Shaping a minibinder against a DUF4249 domain-containing protein

The binder covers a patch of strands and neighboring loops on a DUF4249 domain-containing protein from Candidatus Ornithobacterium hominis. Nonpolar side chains lie there among charged ones. Every structure and outcome here is a computed prediction, and none comes from an experiment.

Target sequence: MRVLILFFISLLLFSCEEEDICIEGSTPRLVIETVSTSQAPISVDSVQIFRNQGNQDSMIYKGTLSQQYKIPLLLKEAPFTKFTFKIYRKNQIIQDEFIVGYNYKLNYVSKACGYRVLYDSLNVKFKPNFFKKIEVLKPVLDHEAAPHLRFSY

Starting binder, 88 residues: SQEEMRRYVRNHLMYYFSVALLGVDEGSEIARMLRQFPDIDNPDVSYERMEELIEVALRYFRQEGDEESLRHLRQLRQMLRQLMAQQQ

Predicted structure:
Amino acid sequence: MRVLILFFISLLLFSCEEEDICIEGSTPRLVIETVSTSQAPISVDSVQIFRNQGNQDSMIYKGTLSQQYKIPLLLKEAPFTKFTFKIYRKNQIIQDEFIVGYNYKLNYVSKACGYRVLYDSLNVKFKPNFFKKIEVLKPVLDHEAAPHLRFSY
Amino acid sequence: SQEEMRRYVRNHLMYYFSVALLGVDEGSEIARMLRQFPDIDNPDVSYERMEELIEVALRYFRQEGDEESLRHLRQLRQMLRQLMAQQQ
Repeated sequence: MRVLILFFISLLLFSCEEEDICIEGSTPRLVIETVSTSQAPISVDSVQIFRNQGNQDSMIYKGTLSQQYKIPLLLKEAPFTKFTFKIYRKNQIIQDEFIVGYNYKLNYVSKACGYRVLYDSLNVKFKPNFFKKIEVLKPVLDHEAAPHLRFSY
Repeated sequence: SQEEMRRYVRNHLMYYFSVALLGVDEGSEIARMLRQFPDIDNPDVSYERMEELIEVALRYFRQEGDEESLRHLRQLRQMLRQLMAQQQ
């Protein structure tokens, strides 16, 4: 009885596995800040953000209209990522599309982390709709510490 | 390599088509022309199809007066012609 209890306690201690965990960094996400230019509050029921992945879109965010979004660019060797904002307001769906262009670079981090992707030469193409202006604040995406884009609505 | 060059041409065509579709009305004739080639997302798209798509993109960006895009599209066309010639 007591020997079995000690054996089970020892098994719990061995369950504290030390895996090869990447702690140095992963591929950084694009940081978007949003700024209202209206004097009156704009009421939005919900926001969805979709990322294009070939012939289909993947929902990468569902929530509120936020002052900041962190969204993943594609990890594939491609010169751009396309996004769609769906903004739900009353019985209306407002749709904004934008294309983030860039240079894609593989960055070796470590044996534990493998490769991550870094991006530079960020640029944006969009058609104004809910968002009236998009500015590139930081054209290099190597950290998530500050906004890269500012969306004005 | 040929495969790297093929991917480069295809990926930038996808970019230019995506940009062009932002700029046109959904019901316009040019939007219908751009959507006639939905298989550009297919990684196995033929060189003949890519050549057709380059010509459509060239027409659009010429109408827009976008000289930087036109210069790059002409480079893509030249690269594609090299790939097609190497198939023999």

The binder meets this patch with its first helix. Its Arg7 forms a salt bridge with the target's Glu77, and its Asn11 hydrogen-bonds to that residue's backbone. Binder Asn11 and His12 rest on target Pro79. Binder Met14, Tyr15 and Ser18 surround target Phe80, with Tyr15 also reaching target Ile99. Binder Val19 touches target Lys125, and binder Leu22 lies across the target's Glu97, Ile99, Lys125 and Phe126.

Each mutant carries swaps in the binder and is compared with the running best, initially the starting design. Swaps carry forward only when the mutant takes its place.

With M14V, L22K and P38Y, predicted binding weakens sharply. No reliable pose emerges, so the new contacts are unknown. Valine shortens the side chain facing target Phe80, and lysine brings positive charge toward target Lys125; either might hurt. Binder Pro38, in the second helix, has no lasting contact to lose.

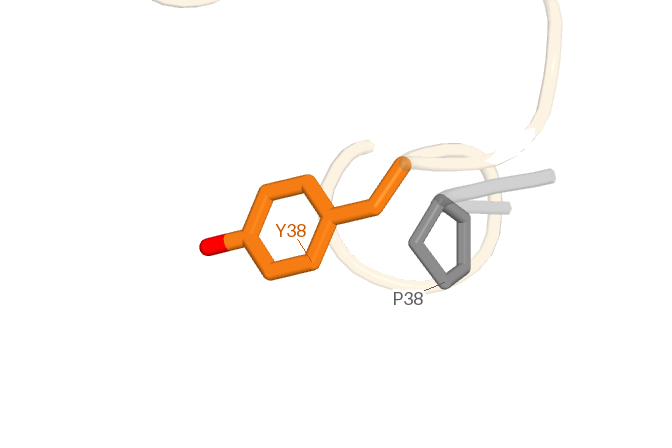
P38Y is overlaid on the earlier pose with no target residue near enough to draw, in a scheme showing old side chains gray, new ones orange and target residues blue. Each close-up shows one of several predicted models, with close polar atoms joined by dashes; only those that persist from model to model count as bonds in the text.

Incorporating R7K, H12Y and L22H is expected to reduce affinity greatly. The model again cannot place the binder with confidence. The swaps alter the partners of target Glu77, Pro79 and Ile99 together, so their effects cannot be separated.

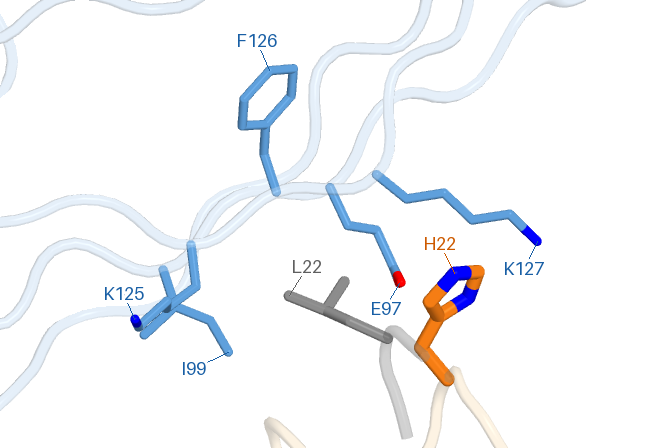
L22H is overlaid on the earlier pose beside target Glu97, Ile99, Lys125, Phe126 and Lys127.

The sequence containing R7Q and N11E is predicted to bind more loosely. Neutral glutamine loses the salt bridge to target Glu77. Glutamate still touches target Pro79 but lacks asparagine's hydrogen-bond donor, and the backbone bond disappears. Negative charge probably suits this acidic spot poorly.

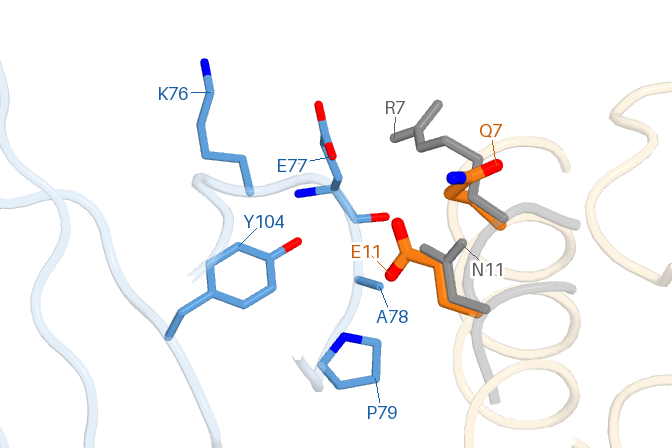
N11E and R7Q appear with target Lys76, Glu77, Ala78 and Pro79.

With H12I, Y15R and L22F, modelled binding weakens greatly. There is no dependable pose to inspect. One plausible cost is that charged arginine replaces an aromatic ring lying against the target's nonpolar Phe80 and Ile99.

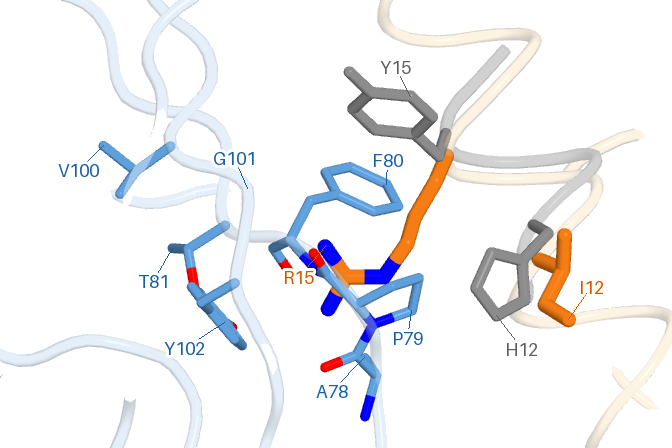
Y15R and H12I are overlaid on the earlier pose near target Pro79, Phe80 and Val100.

Incorporating R7Q, L22W and D41M is predicted to reduce affinity steeply. Tryptophan keeps leucine's partners and adds hydrogen bonds to target Glu97 and Lys127. However, the binder shifts, losing both polar links to target Glu77 and the contact between its Met14 and target Phe80. Methionine also drops the faint touch that Asp41, in the second helix, makes with target Gly54 and Asn55. Local gains can accompany a poorer overall fit.

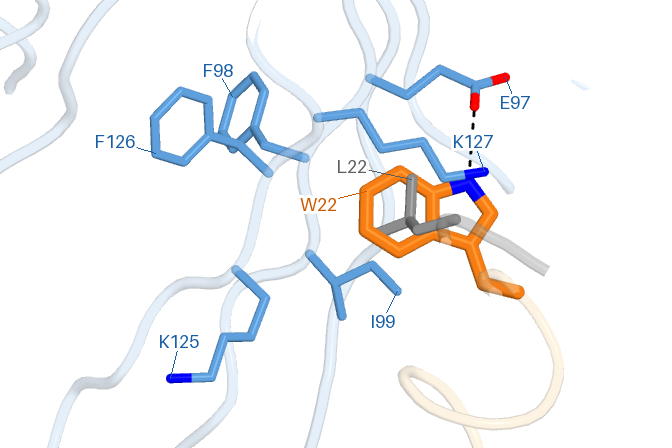
L22W appears with target Glu97, Ile99, Lys125, Phe126 and Lys127.

The sequence containing N11H, Y15F and D41Q is modelled to bind far more loosely. Its placement is uncertain. Histidine may not reproduce asparagine's bond to the target's Glu77 backbone, and phenylalanine lacks tyrosine's hydroxyl, but neither explanation can be confirmed.

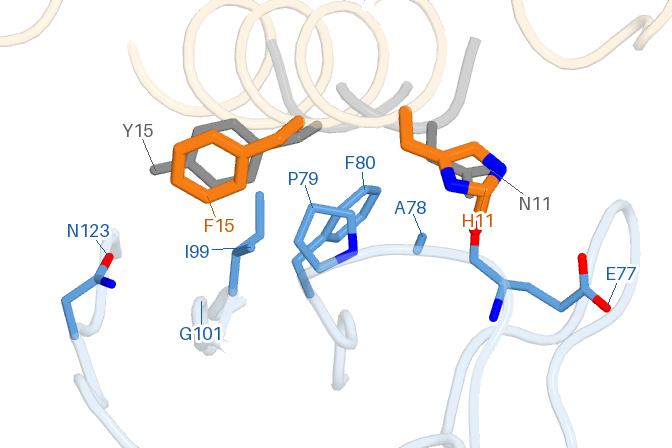
Y15F and N11H appear with target Glu77, Pro79, Phe80 and Ile99.

With M14K, Y15F and D25N, predicted binding weakens. Positions 14 and 15 keep their packing, but the new lysine sits near the target's Lys76, suggesting repulsion. In a binder loop, asparagine gives up Asp25's marginal contact with target Lys127.

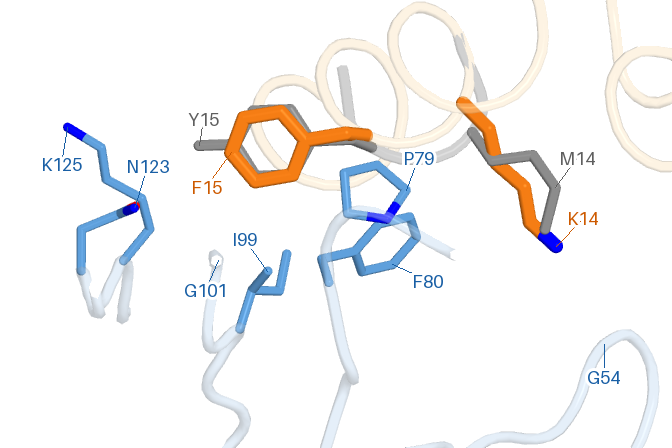
Y15F and M14K appear with target Pro79, Phe80 and Ile99.

Incorporating R7Y, Y15G and D41N is expected to cut affinity severely. No trustworthy pose results. Tyrosine cannot replace the salt bridge to target Glu77, while glycine removes the ring covering target Phe80 and Ile99 and tends to loosen helices.

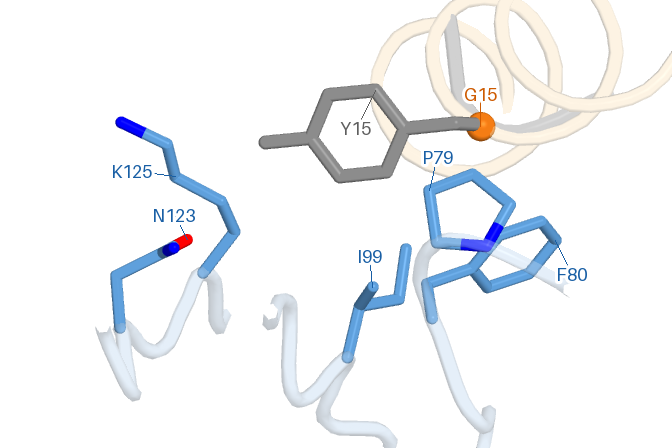
Y15G is overlaid on the earlier pose near target Pro79, Phe80 and Ile99.

The sequence containing H12I and D41L is predicted to bind much more loosely. Isoleucine still meets target Pro79, and leucine grazes target Gly54 and Asn55 as aspartate does. The binder's Arg7 loses its salt bridge, though the swapped residues' contacts do not explain why.

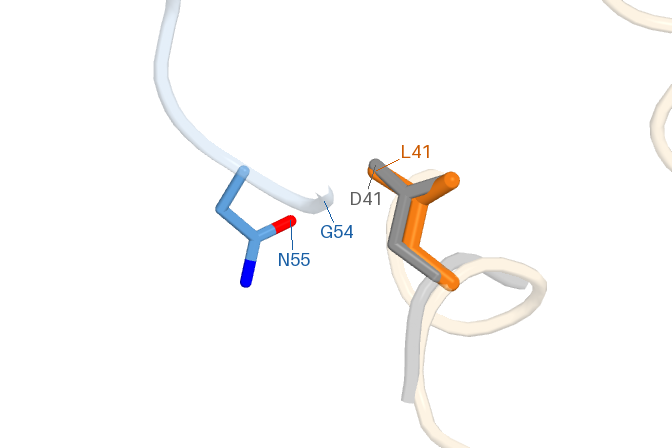
D41L appears with target Gly54 and Asn55.

With M14E, S18T and D41Y, predicted binding improves. Threonine's extra methyl group extends position 18 from target Phe80 to Lys82 and Ile99. Tyrosine turns the faint touch on target Gly54 and Asn55 into packing. Glutamate stays on target Phe80 and may suit nearby Lys76, although the binder's Arg10 now also approaches that positive charge. The three share the credit, and this mutant becomes the running best.

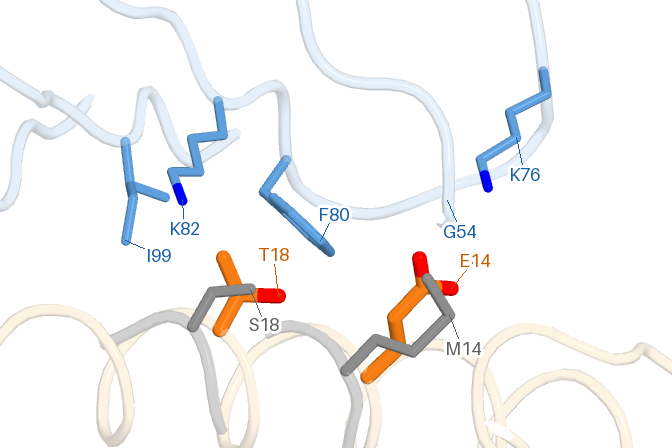
S18T and M14E appear with target Lys76, Phe80, Lys82 and Ile99.

Incorporating Y15F, L22N and Y41V is predicted to reduce affinity greatly. Small, polar asparagine keeps little of leucine's packing, and valine loses the target's Gly54 loop. The binder shifts, its Phe15 leaves target Phe80, and both polar links to target Glu77 break. Less bulk at positions 22 and 41 may leave the pose poorly anchored.

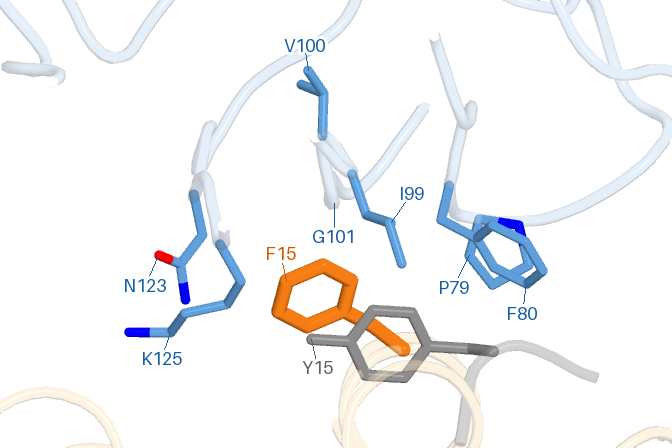
Y15F appears with target Phe80, Ile99, Val100, Asn123 and Lys125.

The sequence containing R7K and L22H is modelled to bind far more loosely. Lysine preserves the salt bridge, though binder Asn11 loses its backbone bond. Histidine gains hydrogen bonds to target Glu97 and Lys127 but leaves Lys125 and Phe126. Those polar gains apparently fail to cover the losses.

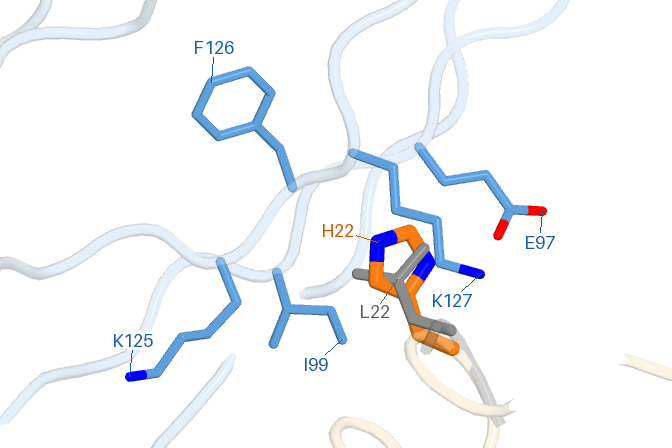
L22H appears with target Glu97, Ile99, Lys125, Phe126 and Lys127.

With G23F and I54T, computed binding improves. Glycine 23, in the binder's first helix, has no side chain to offer, whereas phenylalanine packs against target Lys125, Phe126 and Lys127. Lysine's long carbon stem can support such a ring. Binder Leu22 gives up target Lys125, and position 54, in the third helix, stays off the interface. The ring is the likelier cause, and both swaps join the running best.

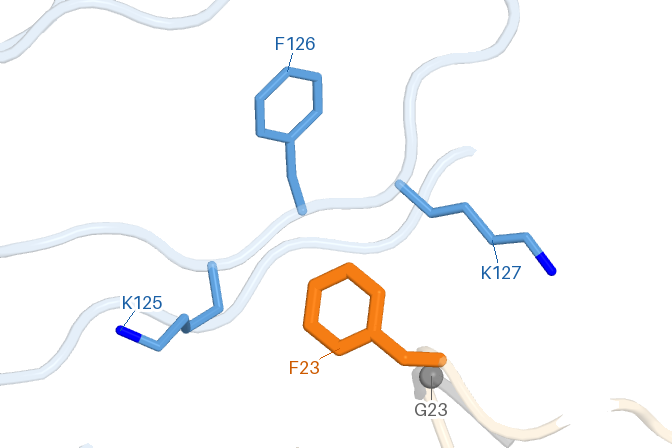
G23F appears with target Lys125, Phe126 and Lys127.

Incorporating F17R, P38D and Y47L is expected to boost affinity. Positions 17 and 47, in the first and third helices, make no lasting target contact before or after, and position 38 still just brushes target Asn55. Binder Leu22 regains target Lys125, but the contacts explain little. All three swaps enter the running best.

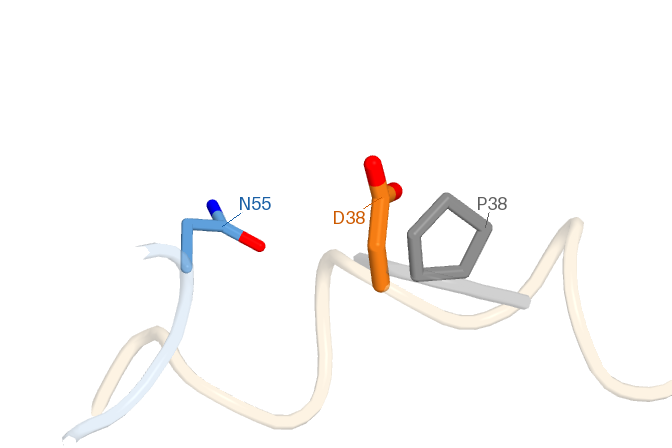
P38D appears with target Asn55.

The sequence containing N11S and V19I is predicted to bind about as tightly as before. Serine keeps target Pro79 but loses the Glu77 backbone bond, while isoleucine matches valine's contacts with target Ile99 and Lys125. Binder Leu22 slips off Lys125, and binder Tyr15 gains packing on target Pro79 and a hydrogen bond to target Asn123, perhaps compensating. The running best stays unchanged.

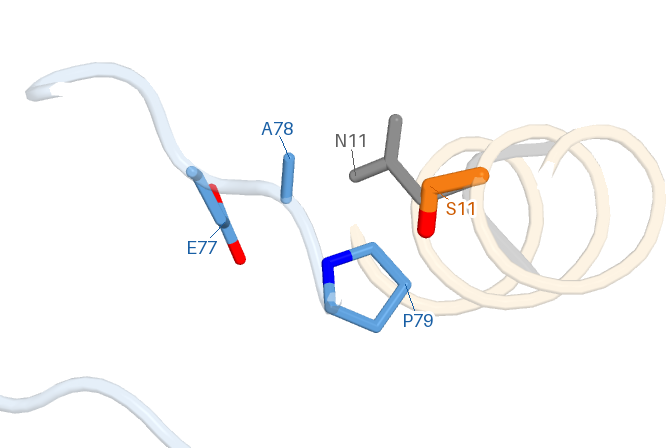
N11S appears with target Glu77, Ala78 and Pro79.

With H12V and Y41L, modelled binding weakens. Valine no longer reaches target Pro79, and leucine keeps target Gly54 but loses Asn55. Binder Asn11 also trades its usual contacts for target Ala78. Both smaller side chains seem to cover their loops less well.

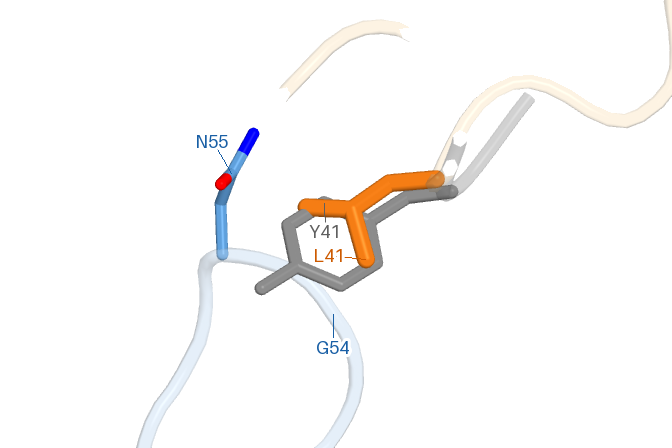
Y41L appears with target Gly54 and Asn55.

Incorporating R7T and Y15F is predicted to reduce affinity. Phenylalanine retains target Phe80 and Ile99 and adds Pro79, whereas short, neutral threonine abandons target Glu77. The missing salt bridge is the likelier cost, though the missing hydroxyl may contribute.

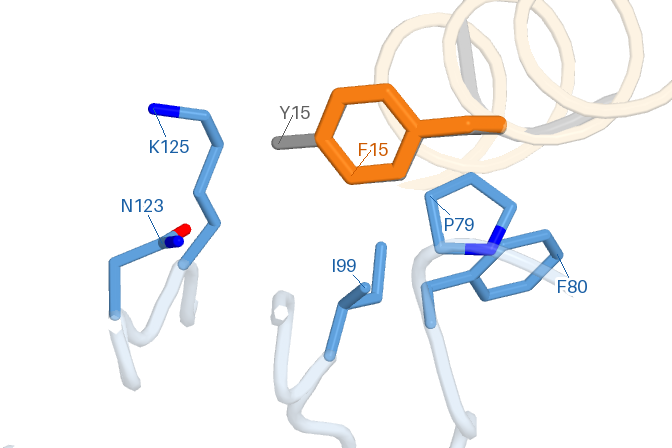
Y15F appears with target Pro79, Phe80, Ile99 and Asn123.

The best design overall carries M14E, F17R, S18T, G23F, P38D, D41Y, Y47L and I54T. It has a confidently modelled interface and is predicted to bind far better than the start.

Final binder: SQEEMRRYVRNHLEYYRTVALLFVDEGSEIARMLRQFDDIYNPDVSLERMEELTEVALRYFRQEGDEESLRHLRQLRQMLRQLMAQQQ

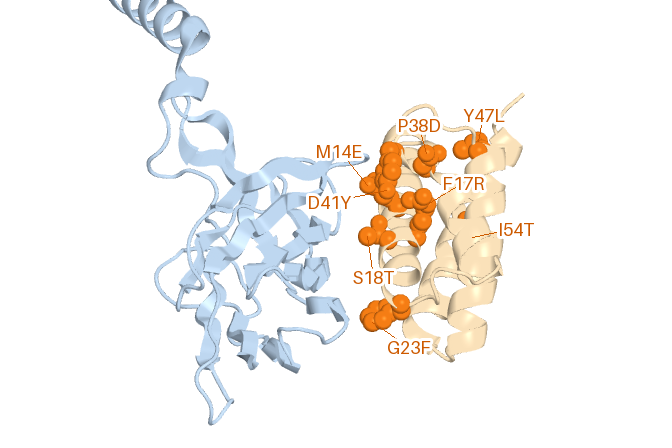
The final complex shows the target in pale blue, the binder in pale orange and the side chains that differ from the start as orange spheres.

The predictions favor a first helix that pairs Arg7 with the target's Glu77 and then packs closely along the strands. Binder Asn11 and His12 cover target Pro79, though serine at 11 is tolerated alongside V19I. The middle favors an aromatic Tyr15 and a compact Thr18 over target Phe80 and Ile99, with glutamate at 14 and a branched nonpolar residue at 19. Nonpolar Leu22 and aromatic Phe23 cover the target's stretch from Lys125 to Lys127, while Tyr41 in the second helix reaches the target's Gly54 and Asn55.

They disfavor losing the positive charge at binder position 7, adding one at 14, or shrinking positions 12 and 41. Every mutant that replaces Tyr15 or Leu22 also fares worse, even when it gains hydrogen bonds. Because swaps always come in groups, these preferences describe combinations more securely than single residues.